Scientist: The target is 3-hydroxyacyl-[acyl-carrier-protein] dehydratase FabZ.

Target sequence: MSESHAPVMDIQQIMKLLPHRYPFLLIDRVIDVDPKQRIVCLKNVTANEPHFTGHFPDYPLMPGVLIVEAIAQAGGCLLLNEIPDRENKLMVFTGIDGAKFRRPVTPGDQLRIEVTVLQWRSRAVKMHGVATVDGKVACEATVMCQLVPRPTAPAAAPTTPAAPTTVGESNPQQDATALPEAAV

Starting binder: GKEEEIKKEQEKIMIEALEKLSEMEGEELSNKEILKIMKMFSLYYSGYTEKNLKEMKKYFKEVFG

The predicted pose of the binder on its target:
Amino acid sequence: MSESHAPVMDIQQIMKLLPHRYPFLLIDRVIDVDPKQRIVCLKNVTANEPHFTGHFPDYPLMPGVLIVEAIAQAGGCLLLNEIPDRENKLMVFTGIDGAKFRRPVTPGDQLRIEVTVLQWRSRAVKMHGVATVDGKVACEATVMCQLVPRPTAPAAAPTTPAAPTTVGESNPQQDATALPEAAV
Amino acid sequence: GKEEEIKKEQEKIMIEALEKLSEMEGEELSNKEILKIMKMFSLYYSGYTEKNLKEMKKYFKEVFG
């Protein structure tokens, strides 16, 4: 029986949970969620990604650290989806155990990333991630993280317009303006 | 003003990190180095501040020289 690839969360929903954007947002879909216990995500690996510009032009490889980052983003979706106050929190990585790279990952592969909660404490979560291609393990790692309060007012509002707070320490989302390059 | 300049510098670090990672084989980094890179990525999305930029530069240098 093949697993359904229909999204439980599509990319727009993922973008509401994670702050990551191109080219560092790696998770394309969430296809299964067991709240506080388990999540399954997909990452499609394509030839036009910026981490394939480098050496070995005849044998492009996805860097292992980016596979671990994708595991962490999948875990981030699981964790942040449970937090109603998530825009006021930061996820801080405190450790990685047993990162292992079993098989190369190349353009054309689809990573199936399954993250399982090992421990969920009030402020700390330990999760184990397994990324597979065609049912074979490419990478596995245990990731530890904490949720901490943001030190400032939320910098990003949801897509629904809201009047910005005039708190001086806010980091509001504003359009980039031309800045002098001499300000160093 | 300074926020936009910091954002541009942070973006340069992230792009340069991608270039260096594309030049590596996947088993060249220790777990500690992987964690530093993941922290650097996290700082990029945490805000455009001088503190975050300095920490990103530190992690980049520790891993890539």

Colleague: All structures and binding outcomes here are predictions, with no experiment behind them.

Scientist: What does F41→I do in the binder's second helix?

Colleague: It is expected to enhance affinity greatly, and becomes the reference. Phenylalanine lies against target L66 and E69; isoleucine keeps E69 and trades L66 for F24. A compact, branched hydrophobe may fit this spot better than a ring.

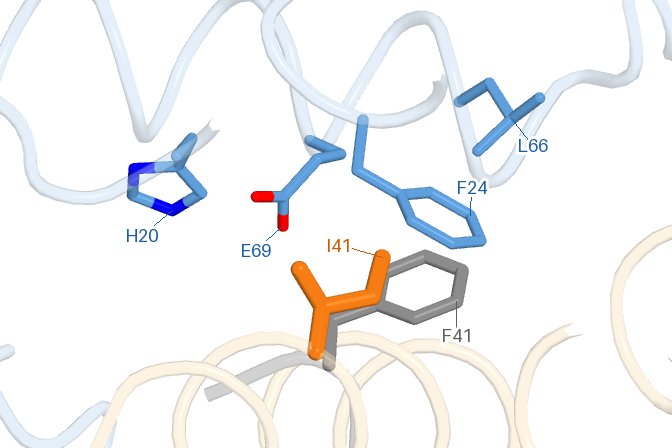
F41→I beside target F24, L66 and E69, with the old side chain gray, the new one orange and target residues blue. Here and below, any dashes link polar atoms that lie close in one sampled model; a bond that most other predictions lack is treated as absent in the text.

Scientist: And M14→E, in the first helix?

Colleague: That is predicted to be very damaging. Both side chains touch target F24, but the binder shifts. A carboxylate is probably a poor replacement for methionine against that nonpolar ring.

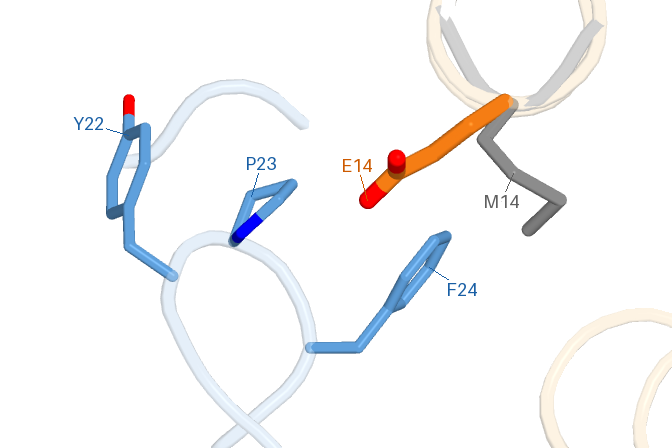
M14→E near target P23 and F24, with the old binder laid onto the new pose.

Scientist: Suppose we combine L18→F, E25→N, L35→A and I41→K.

Colleague: The design badly underperforms in silico. In the reference, binder L18 meets target P23, F24, P50 and H51, E25 meets target F56, and L35 covers the target strand from F93 to I96. No reliable pose emerges for the mutant. Burying lysine at 41 could be costly, but its effect isn't isolated.

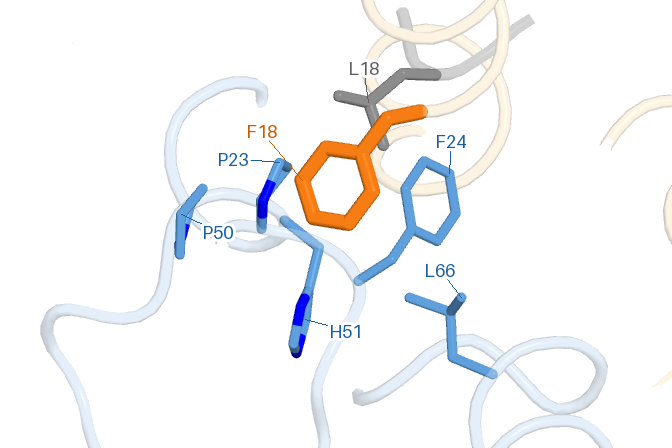
L18→F with target P23, F24, P50 and H51.

Scientist: What about L18→A, L35→F, K39→R and Y45→F?

Colleague: They are predicted to diminish binding sharply. Both interface leucines change size, and binder Y45 loses the hydroxyl that hydrogen-bonds to target R21's backbone; binder K39 only grazes target F93 to begin with. The new placement is too uncertain to assign blame.

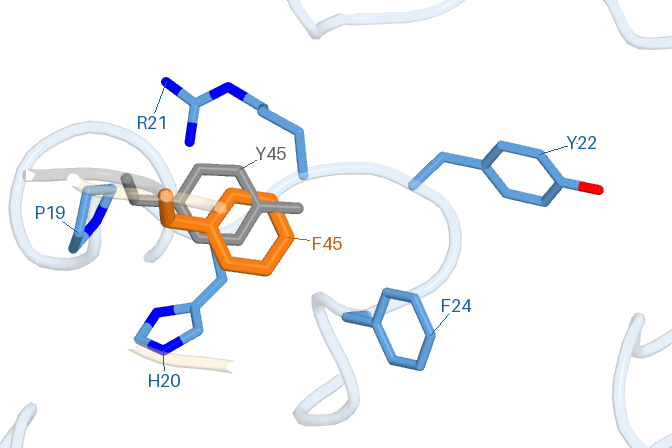
Y45→F with target P19, H20, R21 and F24.

Scientist: How do L18→Y, E23→K and E25→G fare?

Colleague: They are expected to reduce affinity. Tyrosine keeps leucine's partners and adds hydrogen bonds to target H51, but the pose moves, binder K23 only brushes target H55, and G25 gives up target F56. Those losses may outweigh the new bonds.

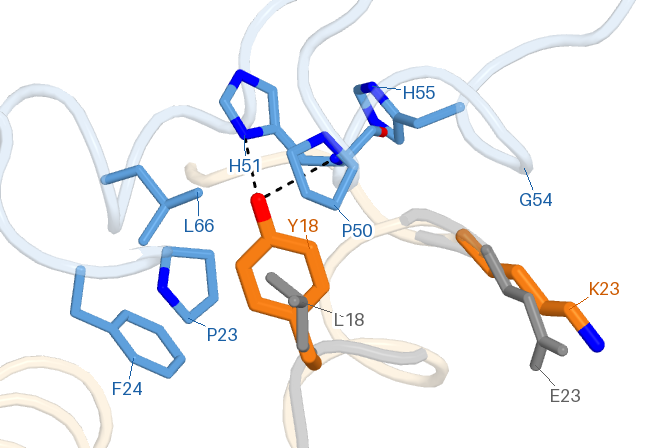
L18→Y and E23→K with target F24, H51, G54 and H55.

Scientist: And L35→S alone?

Colleague: It is predicted to be tolerated, without gain, so leucine stays. Serine scarcely reaches the target strand, while the binder shifts and its K39 settles against target F93, perhaps compensating.

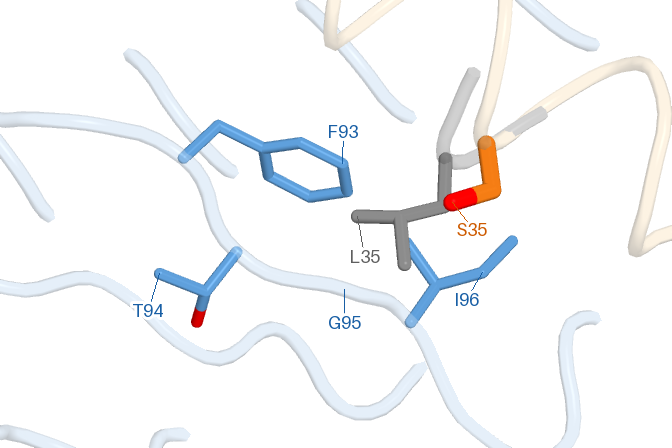
L35→S beside target F93, T94, G95 and I96.

Scientist: What happens with M24→A, I37→V and M38→W?

Colleague: These are expected to hurt considerably. In the reference, binder M24 has no stable partner, I37 touches target V65, and M38 rests on target F93 and I96. Tryptophan may be too bulky there, though there is no dependable pose to check.

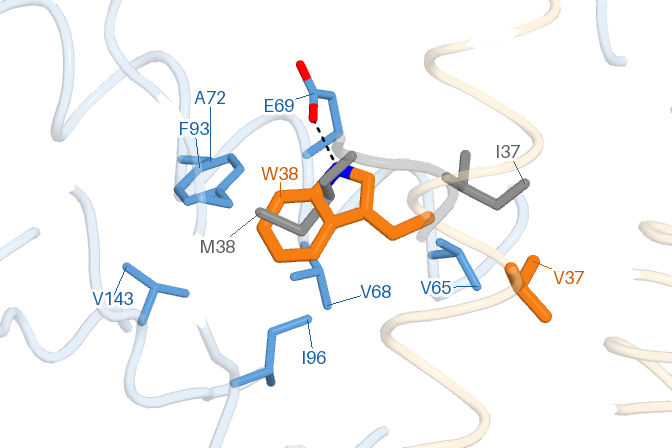
M38→W and I37→V with target V65, V68, F93 and I96.

Scientist: What of L21→Y, in the first helix?

Colleague: A large drop in affinity is expected. Tyrosine still touches target P63 and V65, but the binder moves and its L18 loses target P23 and P50. Despite a few new contacts elsewhere, the larger ring seems to unseat neighboring packing.

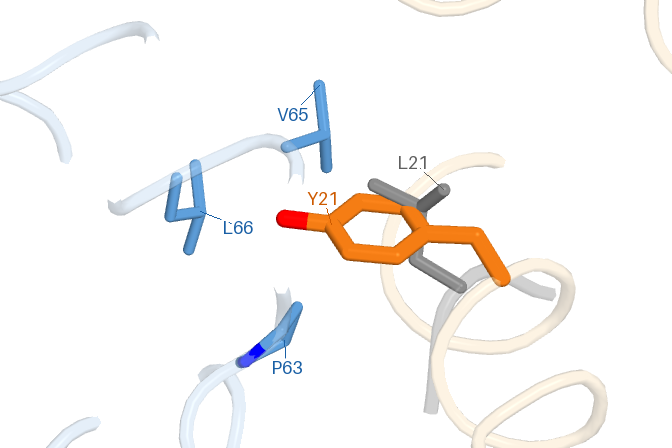
L21→Y near target P63, V65 and L66, with the old binder laid onto the new pose.

Scientist: And L18→F, E23→H, L35→P and Y45→R together?

Colleague: The combination is predicted to be severely damaging. All four original residues touch the target, and the mutant has no trustworthy placement. Proline could disrupt the second helix, and arginine may poorly replace tyrosine against target P19 and F24.

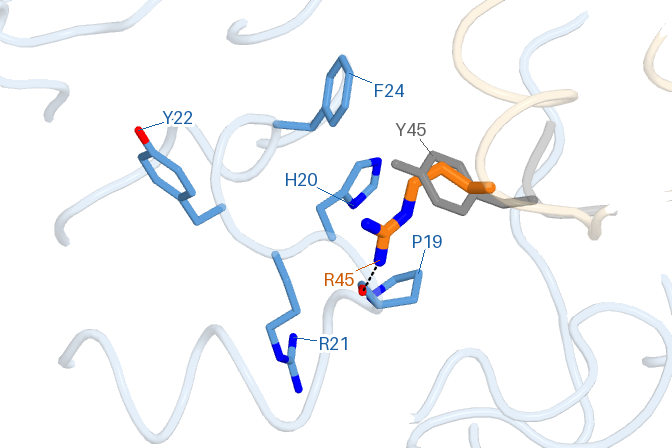
Y45→R with target P19, H20, R21 and F24.

Scientist: How about G1→S, E25→G and E55→L?

Colleague: This design outperforms the reference in silico and replaces it, retaining I41. Binder positions 1 and 55 make no lasting contact before or after, and loop position 25 loses target F56. The pose shifts, but the contacts don't explain the gain.

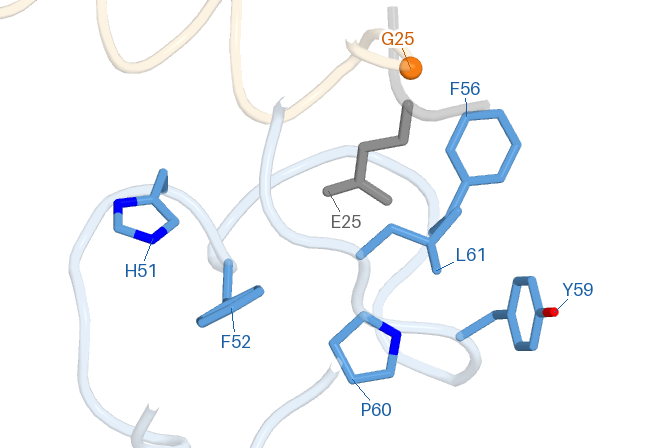
E25→G with target H51, F52 and F56.

Scientist: What does G26→Q do in that loop?

Colleague: Predicted binding is essentially unchanged, so the reference stands. Where glycine only skims the surface, glutamine reaches target I67 and P104 and hydrogen-bonds with the backbones of G64, R103 and V105. The cost of ordering and desolvating it might cancel those gains.

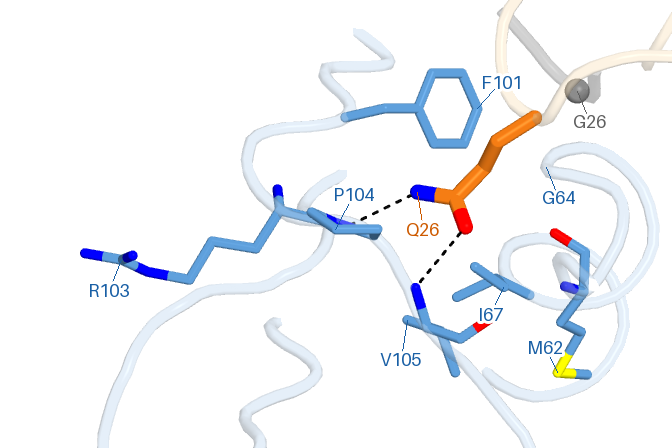
G26→Q with target G64, I67, R103, P104 and V105.

Scientist: And next door, E27→G?

Colleague: It comes out about level in silico and isn't kept. Glutamate's packing against target F101 mostly disappears as the pose adjusts, suggesting that contact contributes little.

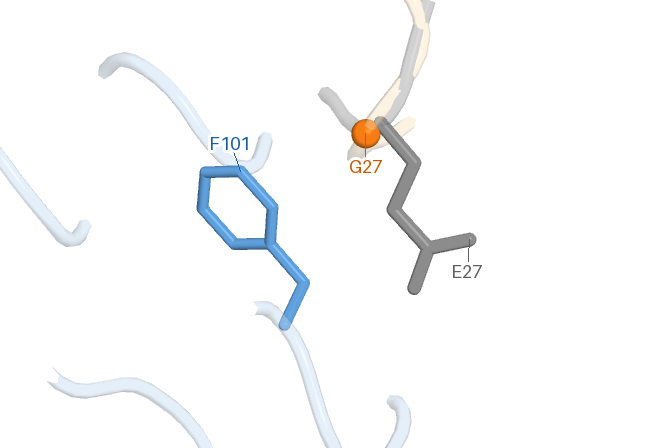
E27→G beside target F101.

Scientist: Suppose we make E23→T, N31→E, I34→M and Y45→D.

Colleague: That is predicted to diminish binding greatly. Binder T23 loses the hydrogen bond to target H55, M34 loses target V68 and I96, and D45 retains only target H20. Binder E31 gains hydrogen bonds to the backbones of target G98 and A99, but approaches the negative D97. Lost packing and charge repulsion could both contribute.

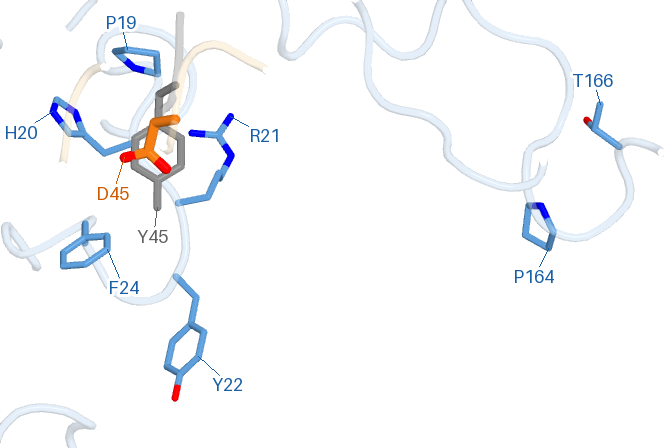
Y45→D with target P19, H20, R21 and F24.

Scientist: What about M38→Q by itself?

Colleague: It is expected to hurt. Methionine nestles against target F93 and I96, whereas glutamine makes only glancing contacts in a shifted pose. Their lengths are similar, so the polar amide probably suits this largely hydrophobic patch less well.

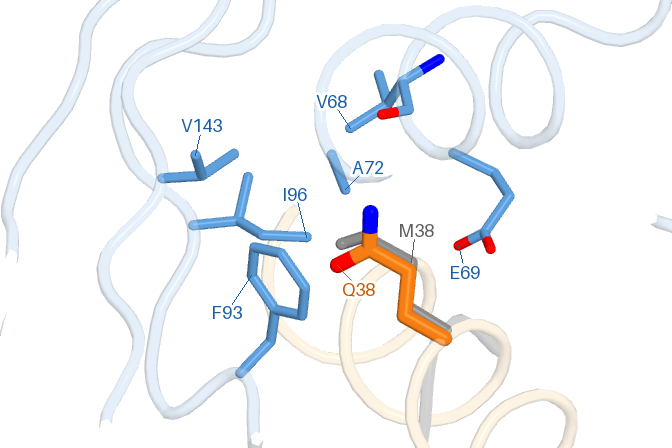
M38→Q with target V68, E69, A72, F93 and I96.

Scientist: And E23→H, G26→Q, N31→D and I37→V?

Colleague: Together they are predicted to boost binding, and become the reference. Binder H23 trades target H55 for G54, while V37 keeps target V65. Binder Q26 hydrogen-bonds to the target backbone at R103 and V105, and D31 does so at G98 and A99, despite nearby target D97. With the shift in pose, binder L21 gains target L66 and M38 gains target E69. No single mutation earns the credit, and G26→Q alone is neutral.

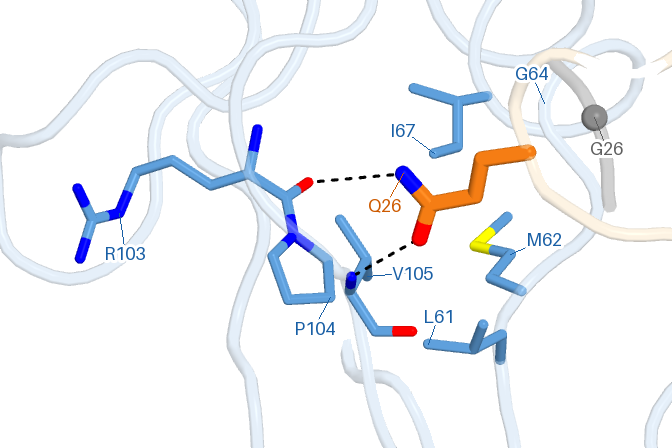
G26→Q with target G64, R103, P104 and V105.

Scientist: What does K51→E do in the third helix?

Colleague: The charge reversal is predicted to be tolerated, with no advantage, and isn't adopted. Neither side chain steadily touches the target, which probably explains it.

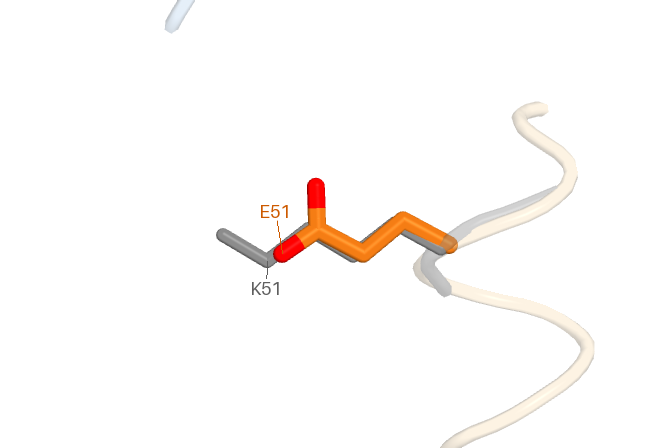
K51→E, with no target residue close enough to draw.

Scientist: And E3→R, A17→L and Y45→F?

Colleague: Expected affinity stays about the same, as does the reference. Binder position 3 remains peripheral, L17 gains target F24, and F45 keeps tyrosine's packing without the bond to target R21. As the pose moves, binder S42 and S46 lose target M91 and L90, respectively. The ring at 45 may matter more than its hydroxyl, although L17 could mask a loss.

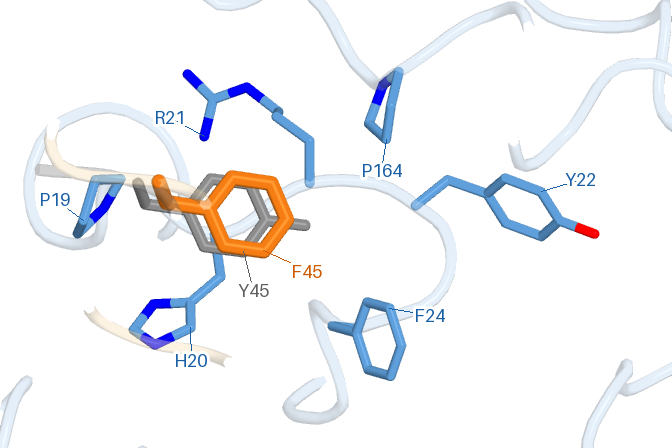
Y45→F beside target P19, H20, R21 and F24.

Scientist: Which design is best overall?

Colleague: The one carrying G1→S, E23→H, E25→G, G26→Q, N31→D, I37→V, F41→I and E55→L. It far outperforms the start in silico, with a confidently predicted interface.

Its sequence: SKEEEIKKEQEKIMIEALEKLSHMGQEELSDKEILKVMKMISLYYSGYTEKNLKLMKKYFKEVFG

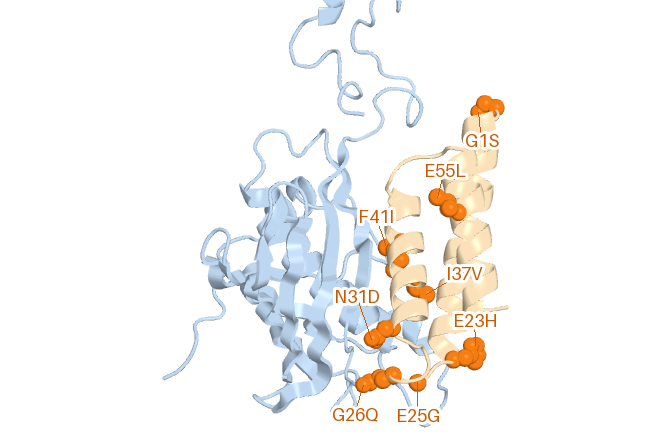
The final complex, with the target pale blue, the binder pale orange and side chains that differ from the start as orange spheres.

Scientist: So what does FabZ want from a binder?

Colleague: The predictions favor two helices presenting well-fitted hydrophobes. Binder M14, L18 and I41 gather around target F24, with isoleucine over phenylalanine at 41 the clearest single gain. Binder L21, L29, I34 and V37 surround target V65, M38 covers target F93 and I96, and an aromatic ring at 45 lies against target P19 through R21. Polar binder Q26 and D31 reach the target backbone, though they are favored only as part of a group. Binder positions 27, 35 and 51 appear more forgiving.

The predictions argue against glutamate at binder position 14, tyrosine at 21 and glutamine at 38. Charges at 41 or 45, tryptophan at 38 and proline at 35 are also suspect, though seen only in combinations. Preserving the nonpolar fit appears to matter more than adding hydrogen bonds.